Scientist: An arginine in one target loop has both an aspartate and another arginine from the binder beside it. The target is a putative bacteriophage related protein from Lactobacillaceae, and the binder is a nanobody.

Target: MEPIFALKWLKLLVSENKFLLVKRKASHASPVTKEMVKLIVNDLSMKDFVKSEKDRDFPNEYVWIYETTFRIKYYIKFKFINKGQEILFISFHEALY

Starting nanobody: EVQLVESGGGLVQPGGSLRLSCAASGFTFEDYDMSWVRQAPGKGLEWIGRIYLNDITLYNPSLKSLVTISRDNSKNTLYLQMNSLRAEDTATYYCARHGPGGSNEPDIWGQGTTVTVSS

Structure prediction before any mutation:
């Protein structure tokens, strides 16, 4: 799947609330709300794309990594789940370094 | 110091159910993604599923109807519930901890527990 098509699909699914967030603990980072996810994803472009890599647990699946600045810098790692009908955000948090 | 210890394996009849446990020690259990992996005799590793923080769980599609992964953070324990077991489910079952920050790579493995499905 080309990164530009993955980005368009991400935006569609997020706009339809078809996503899950893994809630990672951070003692000094503000938690990202579902509303913030929608705003930040809407603003993503291919300039924010870092890489895609194979998911080692499920070798026919890919993990997508973005970094973007939306007031602060965010690290975003996601994959498509449920036969491409839903997003799992494995990481969505302030980039601390 | 960091350990994963699986238990609950043994002999089970076809059609039976079994719950495996993985006791974790030496780290903050609730901060890590965890996986179950199995290896049948003479075969390679087969990923069963991964449980993320806040209990979001993904499964190997070929196994999804047969297994359930859960965790109890108060007991530092990961569980694998297996149902409707068949001879092909005979394997050594391992739990694994993924590296920090949602790493795709396990960094700690248990010793495994053996499940034998036989009449």
């Amino acid at each position: 799947m080309e990164p530009i098509f993955a980005l368009k699909w991400l935006k569609l699914l997020v706009s339809e609330n078809k996503f899950l967030l893994v809630k990672r603990k951070a003692s000094h980072a503000s938690p990202v709300t579902k509303e913030m996810v929608k705003l930040i994803v809407n603003d993503l472009s291919m300039k924010d794309f870092v890489k895609s890599e194979k998911d080692r647990d499920f070798p026919n699946e890919y993990v997508w990594i973005y970094e973007t600045t939306f007031r602060i810098k965010y690290y975003i790692k996601f994959k498509f789940i449920n036969k491409g009908q839903e997003i799992l955000f494995i990481s969505f948090h302030e980039a601390l370094y | 110091e960091v350990q994963l210890v699986e238990s609950g394996g043994g002999l089970v009849q076809p059609g039976g159910s079994l719950r495996l446990s993985c006791a974790a020690s030496g780290f903050t259990f609730e901060d890590y993604d965890m996986s179950w992996v199995r290896q049948a005799p003479g075969k390679g590793l087969e990923w069963i599923g991964r449980i993320y923080l806040n209990d979001i769980t993904l499964y190997n599609p070929s196994l999804k109807s047969l297994v359930t992964i859960s965790r109890d953070n108060s007991k530092n324990t990961l569980y694998l519930q297996m149902n409707s077991l068949r001879a092909e489910d005979t394997a050594t079952y391992y739990c694994a901890r993924h590296g920090p920050g949602g790493s795709n790579e396990p960094d700690i493995w248990g010793q495994g527990t053996t499940v034998t499905v036989s009449s």

Colleague: That is target Arg24, numbering sequentially along each chain rather than by an antibody scheme. The site combines charged loops with hydrophobic strand residues. All structures and binding effects here are computed, not measured, and may be mistaken.

Scientist: Each round makes swaps in the parent, the best nanobody so far. CDR2's Leu53 rests on target Val22, Lys23 and Arg24, and CDR3's Asn104 on target Arg56. Does L53H/N104D improve or spoil binding?

Colleague: It is predicted to spoil it. No reliable bound arrangement emerges, so contacts cannot tell us why.

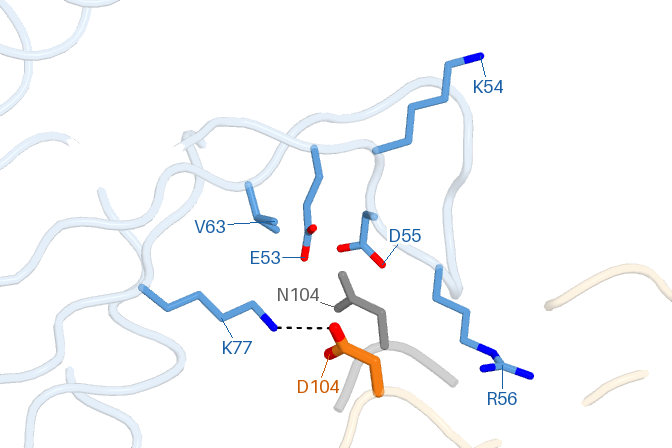
N104D near target Glu53, Arg56 and Lys77, with the old side chain gray, the new orange and target residues blue. In every panel, a dashed line is a polar contact in that particular model; some don't hold up in repeat predictions, and the text doesn't count them.

Scientist: CDR2's Arg50 sits near target Arg24 and forms a salt bridge with target Asp57, which CDR3's His98 grazes. Should R50H/H98P keep, gain or lose binding?

Colleague: It is expected to lose binding, and its placement is uncertain. Removing the bridging charge or constraining the loop with proline could be responsible.

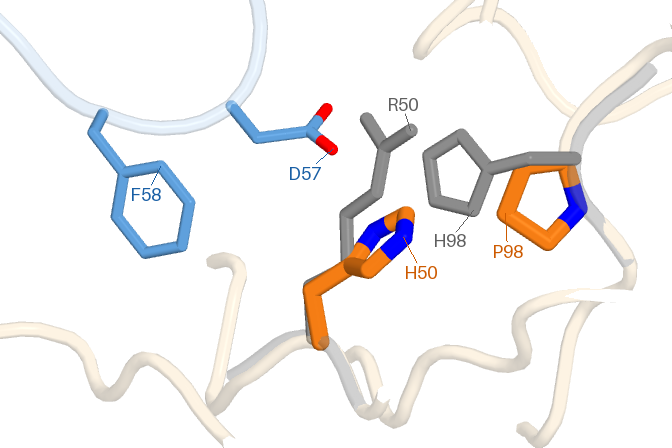
R50H/H98P beside target Asp57 and Phe58.

Scientist: In CDR3, Gly101 brushes target Arg24, Lys77 and Ser91, while Asn104 leans on target Arg56. G101D/N104D: good idea or bad?

Colleague: Neither; predicted binding holds steady and the parent stays. Asp101 hydrogen-bonds to target Ser91 and His93, but Asp104 lies near target Glu53, so repulsion may offset the new bonds.

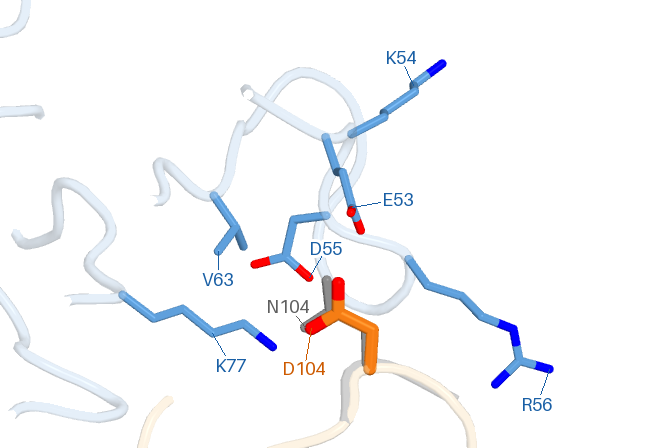
N104D among target Glu53, Asp55, Arg56 and Lys77.

Scientist: In CDR2, Asn54 hydrogen-bonds to the target backbone at Leu21 and Lys23, and Tyr59 skims target Phe58. How does N54D/Y59F compare with the parent?

Colleague: It is modelled to bind worse, with no dependable placement. Aspartate lacks the amide's hydrogen-bond donor, which may matter, though the swaps aren't separated.

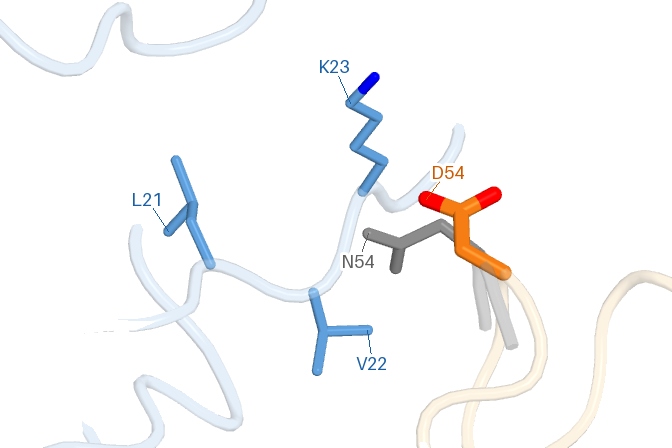
N54D beside target Leu21, Val22 and Lys23.

Scientist: Besides those backbone bonds, binder Asn54 lies against target Val22 and Lys23. Does N54Q alone help or hurt?

Colleague: It is predicted to help, and becomes the parent. Gln54 keeps only the packing and backbone bond with Lys23, while CDR1's Asp31 replaces Glu30 in a salt bridge to target Lys25. The longer amide may let the loops settle better, but the contacts don't clearly explain the gain.

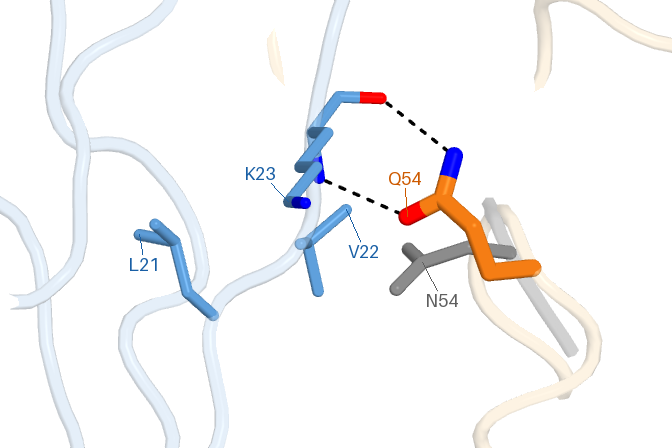
N54Q beside target Leu21, Val22 and Lys23.

Scientist: Binder His98 now hydrogen-bonds to target Asp57, and CDR3's Glu105 pairs with target Arg56. Is H98Y/E105D expected to keep, gain or lose binding?

Colleague: It is expected to gain, so both swaps carry forward. Tyr98 keeps the bond and adds packing against Asp57; Asp105 keeps the salt bridge. The larger ring, the shorter acid or both may fit this loop better.

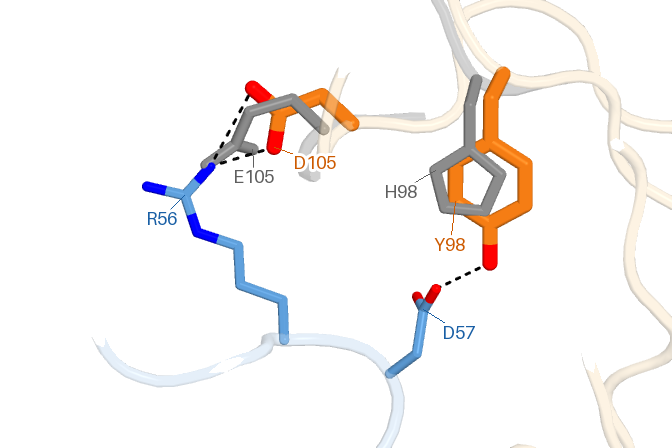
H98Y/E105D with target Arg56 and Asp57.

Scientist: Binder Gln54 bonds to target Lys23's backbone, and binder Tyr59 hardly reaches target Phe58. Is Q54D/Y59V a good move?

Colleague: A bad one; predicted affinity drops sharply. Both positions keep their contacts, leaving the loss unexplained. Possibly a charge beside the backbone is costly, or valine supports CDR2 less well than a ring.

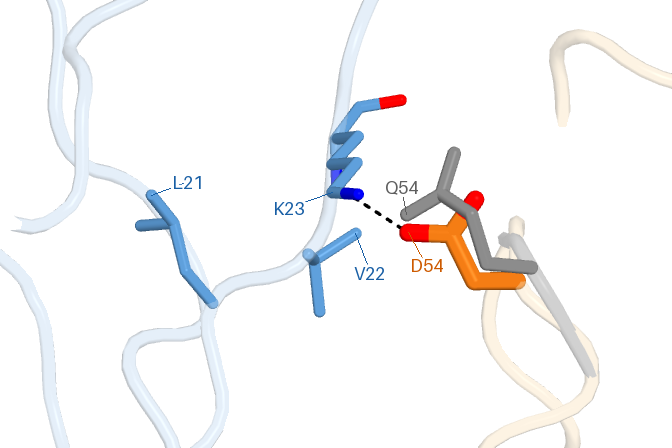
Q54D near target Leu21, Val22 and Lys23.

Scientist: CDR2's Ile56 nestles against target Leu20, Val22 and Leu88. After I56T, how does the binder compare with the parent?

Colleague: It is predicted to bind far worse. Threonine only grazes Leu20 and Leu88. This lone swap suggests that a smaller, polar side chain cannot adequately cover the hydrophobic patch.

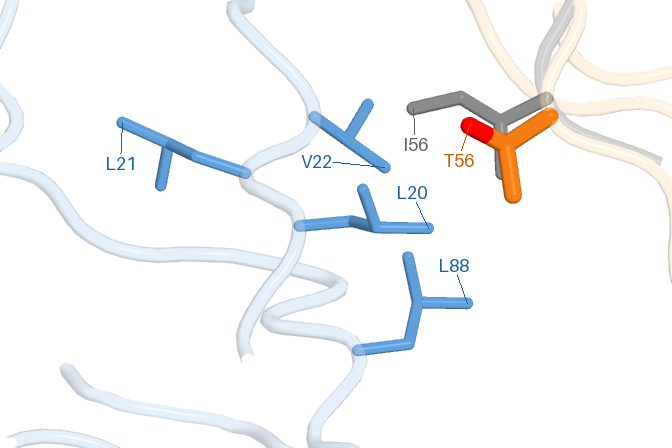
I56T with target Leu20, Val22 and Leu88.

Scientist: CDR1's Asp33 pairs with target Arg24, and the backbone of CDR3's Gly102 bonds to target Lys77. Does D33E/G102D improve or spoil binding?

Colleague: Neither, by prediction, so it isn't kept. Glu33 preserves the salt bridge; Asp102 forms another with Lys77 and hydrogen-bonds to target Tyr75 and Ser91. Binder Tyr52 loses target Ile90, however, and that loss or the cost of stripping water from an acid may cancel the benefit.

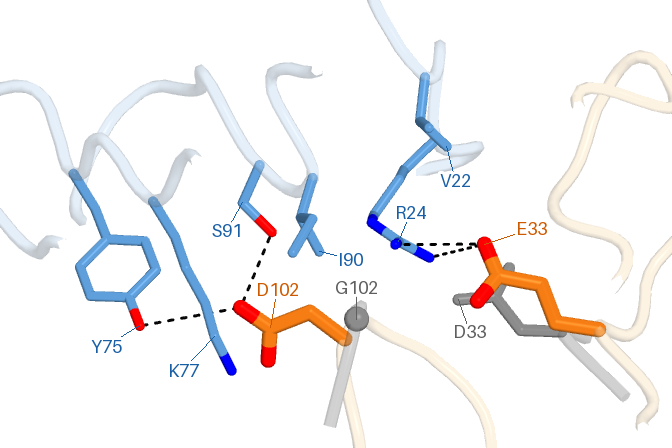
D33E/G102D with target Arg24, Tyr75, Lys77 and Ser91.

Scientist: In CDR2, Tyr52 covers target Val22, Leu88 and Ile90, while Gln54 holds target Lys23. Should Y52F/Q54W keep, gain or lose binding?

Colleague: A large loss is expected. Phe52 covers the same residues, but Trp54 finds no lasting contact. That points toward the missing backbone bond, although tyrosine's hydroxyl could also matter.

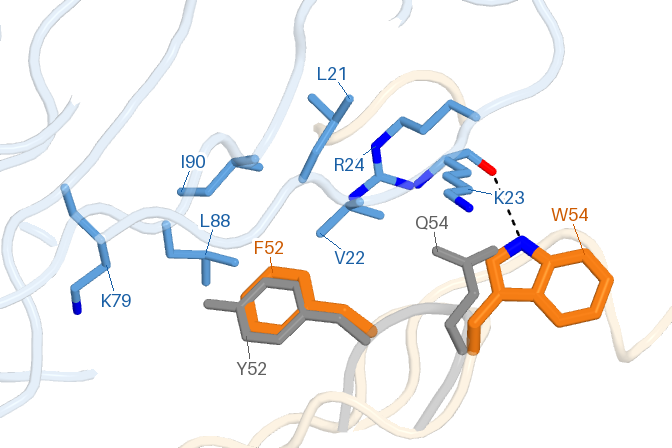
Y52F/Q54W with target Val22, Lys23, Leu88 and Ile90.

Scientist: Y52I alone replaces that ring over target Val22, Leu88 and Ile90. Good idea or bad?

Colleague: Bad; computed binding falls steeply, and no convincing complex forms. Hydrophobicity alone seems insufficient, perhaps because a branched chain cannot reproduce the ring's broad face.

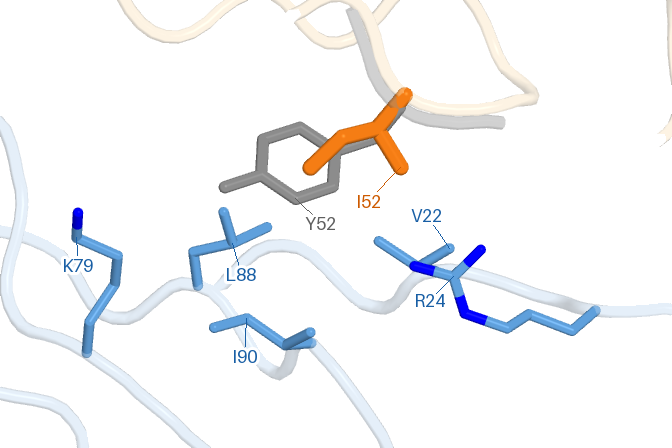
Y52I near target Val22, Leu88 and Ile90.

Scientist: Y52V/Y59M changes the same tyrosine on that patch, plus the one skimming target Phe58. How does it compare?

Colleague: It is modelled to bind far worse than the parent, again without a trustworthy position. That fits a need for a ring at binder position 52, though methionine's share is unknown.

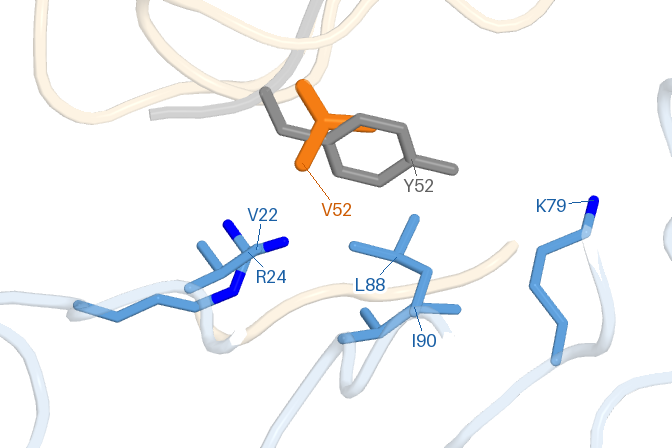
Y52V near target Val22, Leu88 and Ile90.

Scientist: CDR2's Leu58 contacts target Phe58, Lys79, Ile81 and Leu88. Binder Asn104 currently hydrogen-bonds to target Glu53 and Lys77. Does L58Y/N104H help or hurt?

Colleague: It is predicted to do neither, and the parent stands. Tyr58 gives up Leu88 but bonds to target Glu61, while His104 trades the hydrogen bonds for packing against target Arg56. The exchanges may roughly balance.

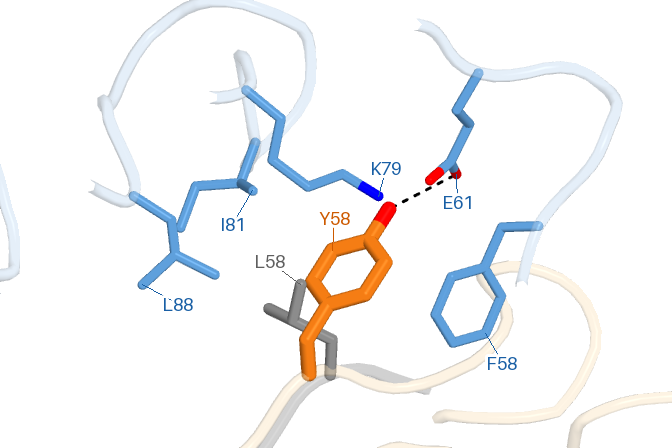
L58Y among target Phe58, Glu61, Lys79, Ile81 and Leu88.

Scientist: Binder Leu53 touches target Val22 and Arg24, and binder Asp105 pairs with target Arg56. Would L53Y/D105N keep, gain or lose binding?

Colleague: It is expected to lose a great deal. Tyr53 lies along target Lys23 to Lys25, bonding to the latter's backbone, but binder Gln54 lets go of Lys23. Asn105 reduces the salt bridge to a hydrogen bond and packing. Crowding in CDR2 and the lost charge are both plausible causes.

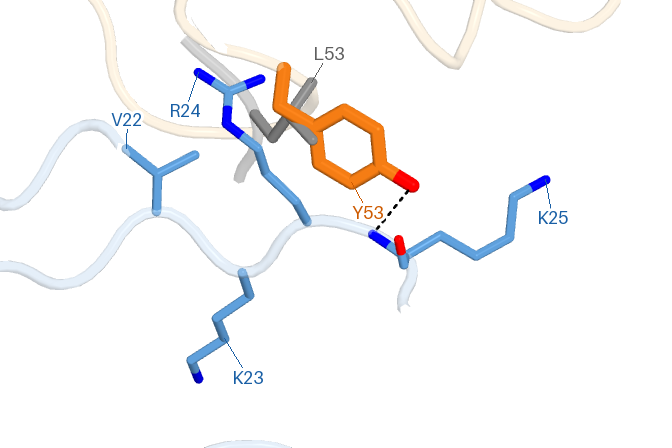
L53Y beside target Val22, Lys23, Arg24 and Lys25.

Scientist: Binder Tyr98 rests on and bonds to target Asp57, and binder Gly101's backbone bonds to target Ser91. Is Y98N/G101R a good idea?

Colleague: No, predicted binding drops. Arg101 keeps the backbone bond and reaches target Leu96, but Asn98 scarcely meets Asp57, probably being too short to replace tyrosine.

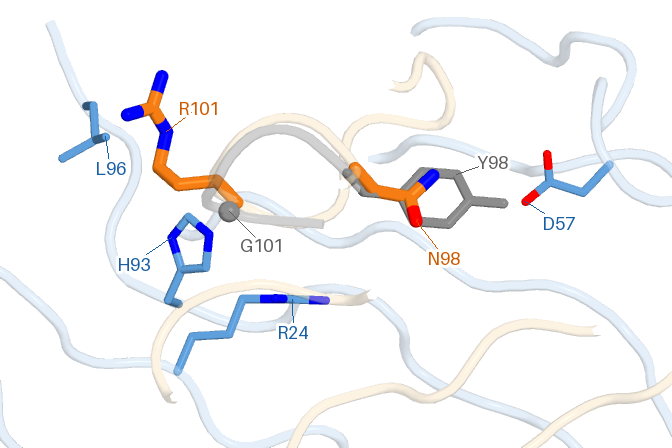
Y98N/G101R with target Arg24, Asp57, His93 and Leu96.

Scientist: Binder Asp33 and Asp105 form salt bridges with target Arg24 and Arg56, respectively. How does D33F/D105E compare with the parent?

Colleague: It is computed to bind far worse. Glu105 keeps its bridge, whereas Phe33 offers only packing against target Val22, Arg24 and Ile90. Depriving Arg24 of its acid is a likely cost, though returning to glutamate may contribute.

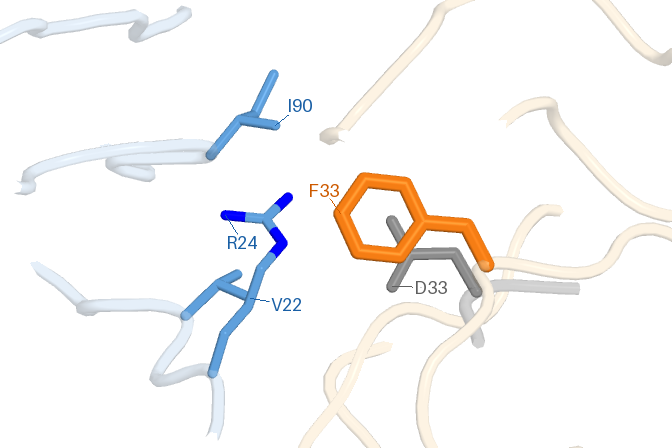
D33F beside target Val22, Arg24 and Ile90.

Scientist: Binder Tyr59 brushes target Phe58, and CDR3's Pro106 has no consistent target contact. Does Y59F/P106Y improve or spoil binding?

Colleague: It is predicted to improve it, making this the parent. Tyr106 hydrogen-bonds to target Asp57, and Phe59 remains peripheral. Framework Trp47 gains target Phe58, while binder Leu58 loses target Leu88. The added bond may help, but neither swap is tested alone.

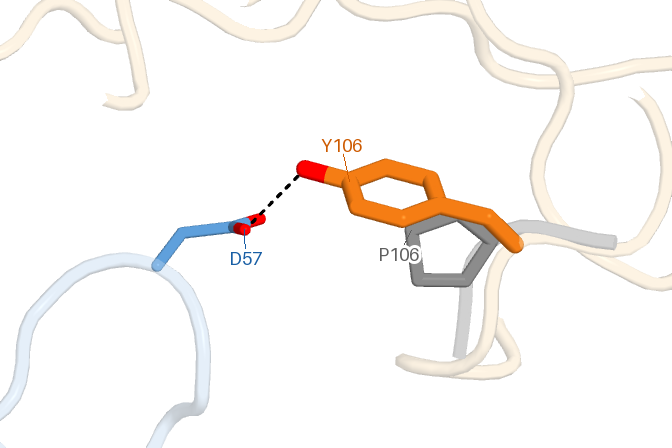
P106Y beside target Asp57.

Scientist: Binder Gln54 holds target Lys23's backbone, and binder Asp105 pairs with target Arg56. Should Q54G/D105G keep, gain or lose binding?

Colleague: A heavy loss is expected, with no reliable bound structure. Glycine removes both interacting side chains and may also loosen the loops.

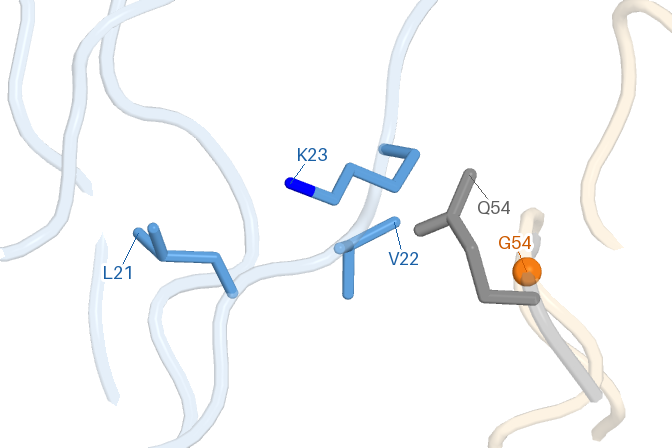
Q54G near target Leu21, Val22 and Lys23.

Scientist: Which design comes out best overall?

Colleague: The one carrying N54Q/Y59F/H98Y/E105D/P106Y. It is predicted to bind far better than the start, with a confidently modelled interface.

Final nanobody: EVQLVESGGGLVQPGGSLRLSCAASGFTFEDYDMSWVRQAPGKGLEWIGRIYLQDITLFNPSLKSLVTISRDNSKNTLYLQMNSLRAEDTATYYCARYGPGGSNDYDIWGQGTTVTVSS

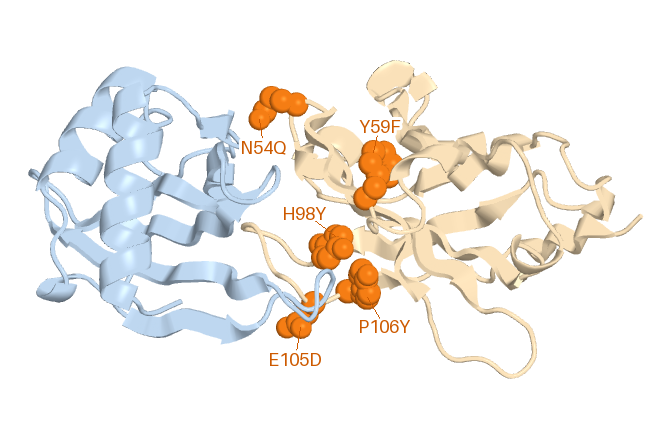
The whole final complex, with the target pale blue, the binder pale orange and side chains that differ from the start as orange spheres.

Scientist: So what does this target want from a binder?

Colleague: The predictions favor a hydrophobic CDR2 face over target Leu20, Val22, Leu88 and Ile90, built from an aromatic ring at binder position 52 and a nonpolar chain like isoleucine at 56. Binder Leu53 and Leu58 flank it, and a neutral amide at 54, preferably glutamine, bonds to target Lys23's backbone.

Around that core, they favor binder acids at 31, 33 and 105 facing target Lys25, Arg24 and Arg56, although position 31 is never varied. Target Asp57 is best served by binder Arg50 with tyrosines at 98 and 106. Much of this rests on paired swaps, so individual contributions are uncertain.

The clearest things to avoid in the binder are a branched aliphatic residue at 52 and a small polar one at 56. Designs that drop the amide at 54 or the acid at 33 or 105 are also disfavored. Positions 58, 101, 102 and 104 tolerate some change, but the extra polar contacts made there bring no clear predicted gain.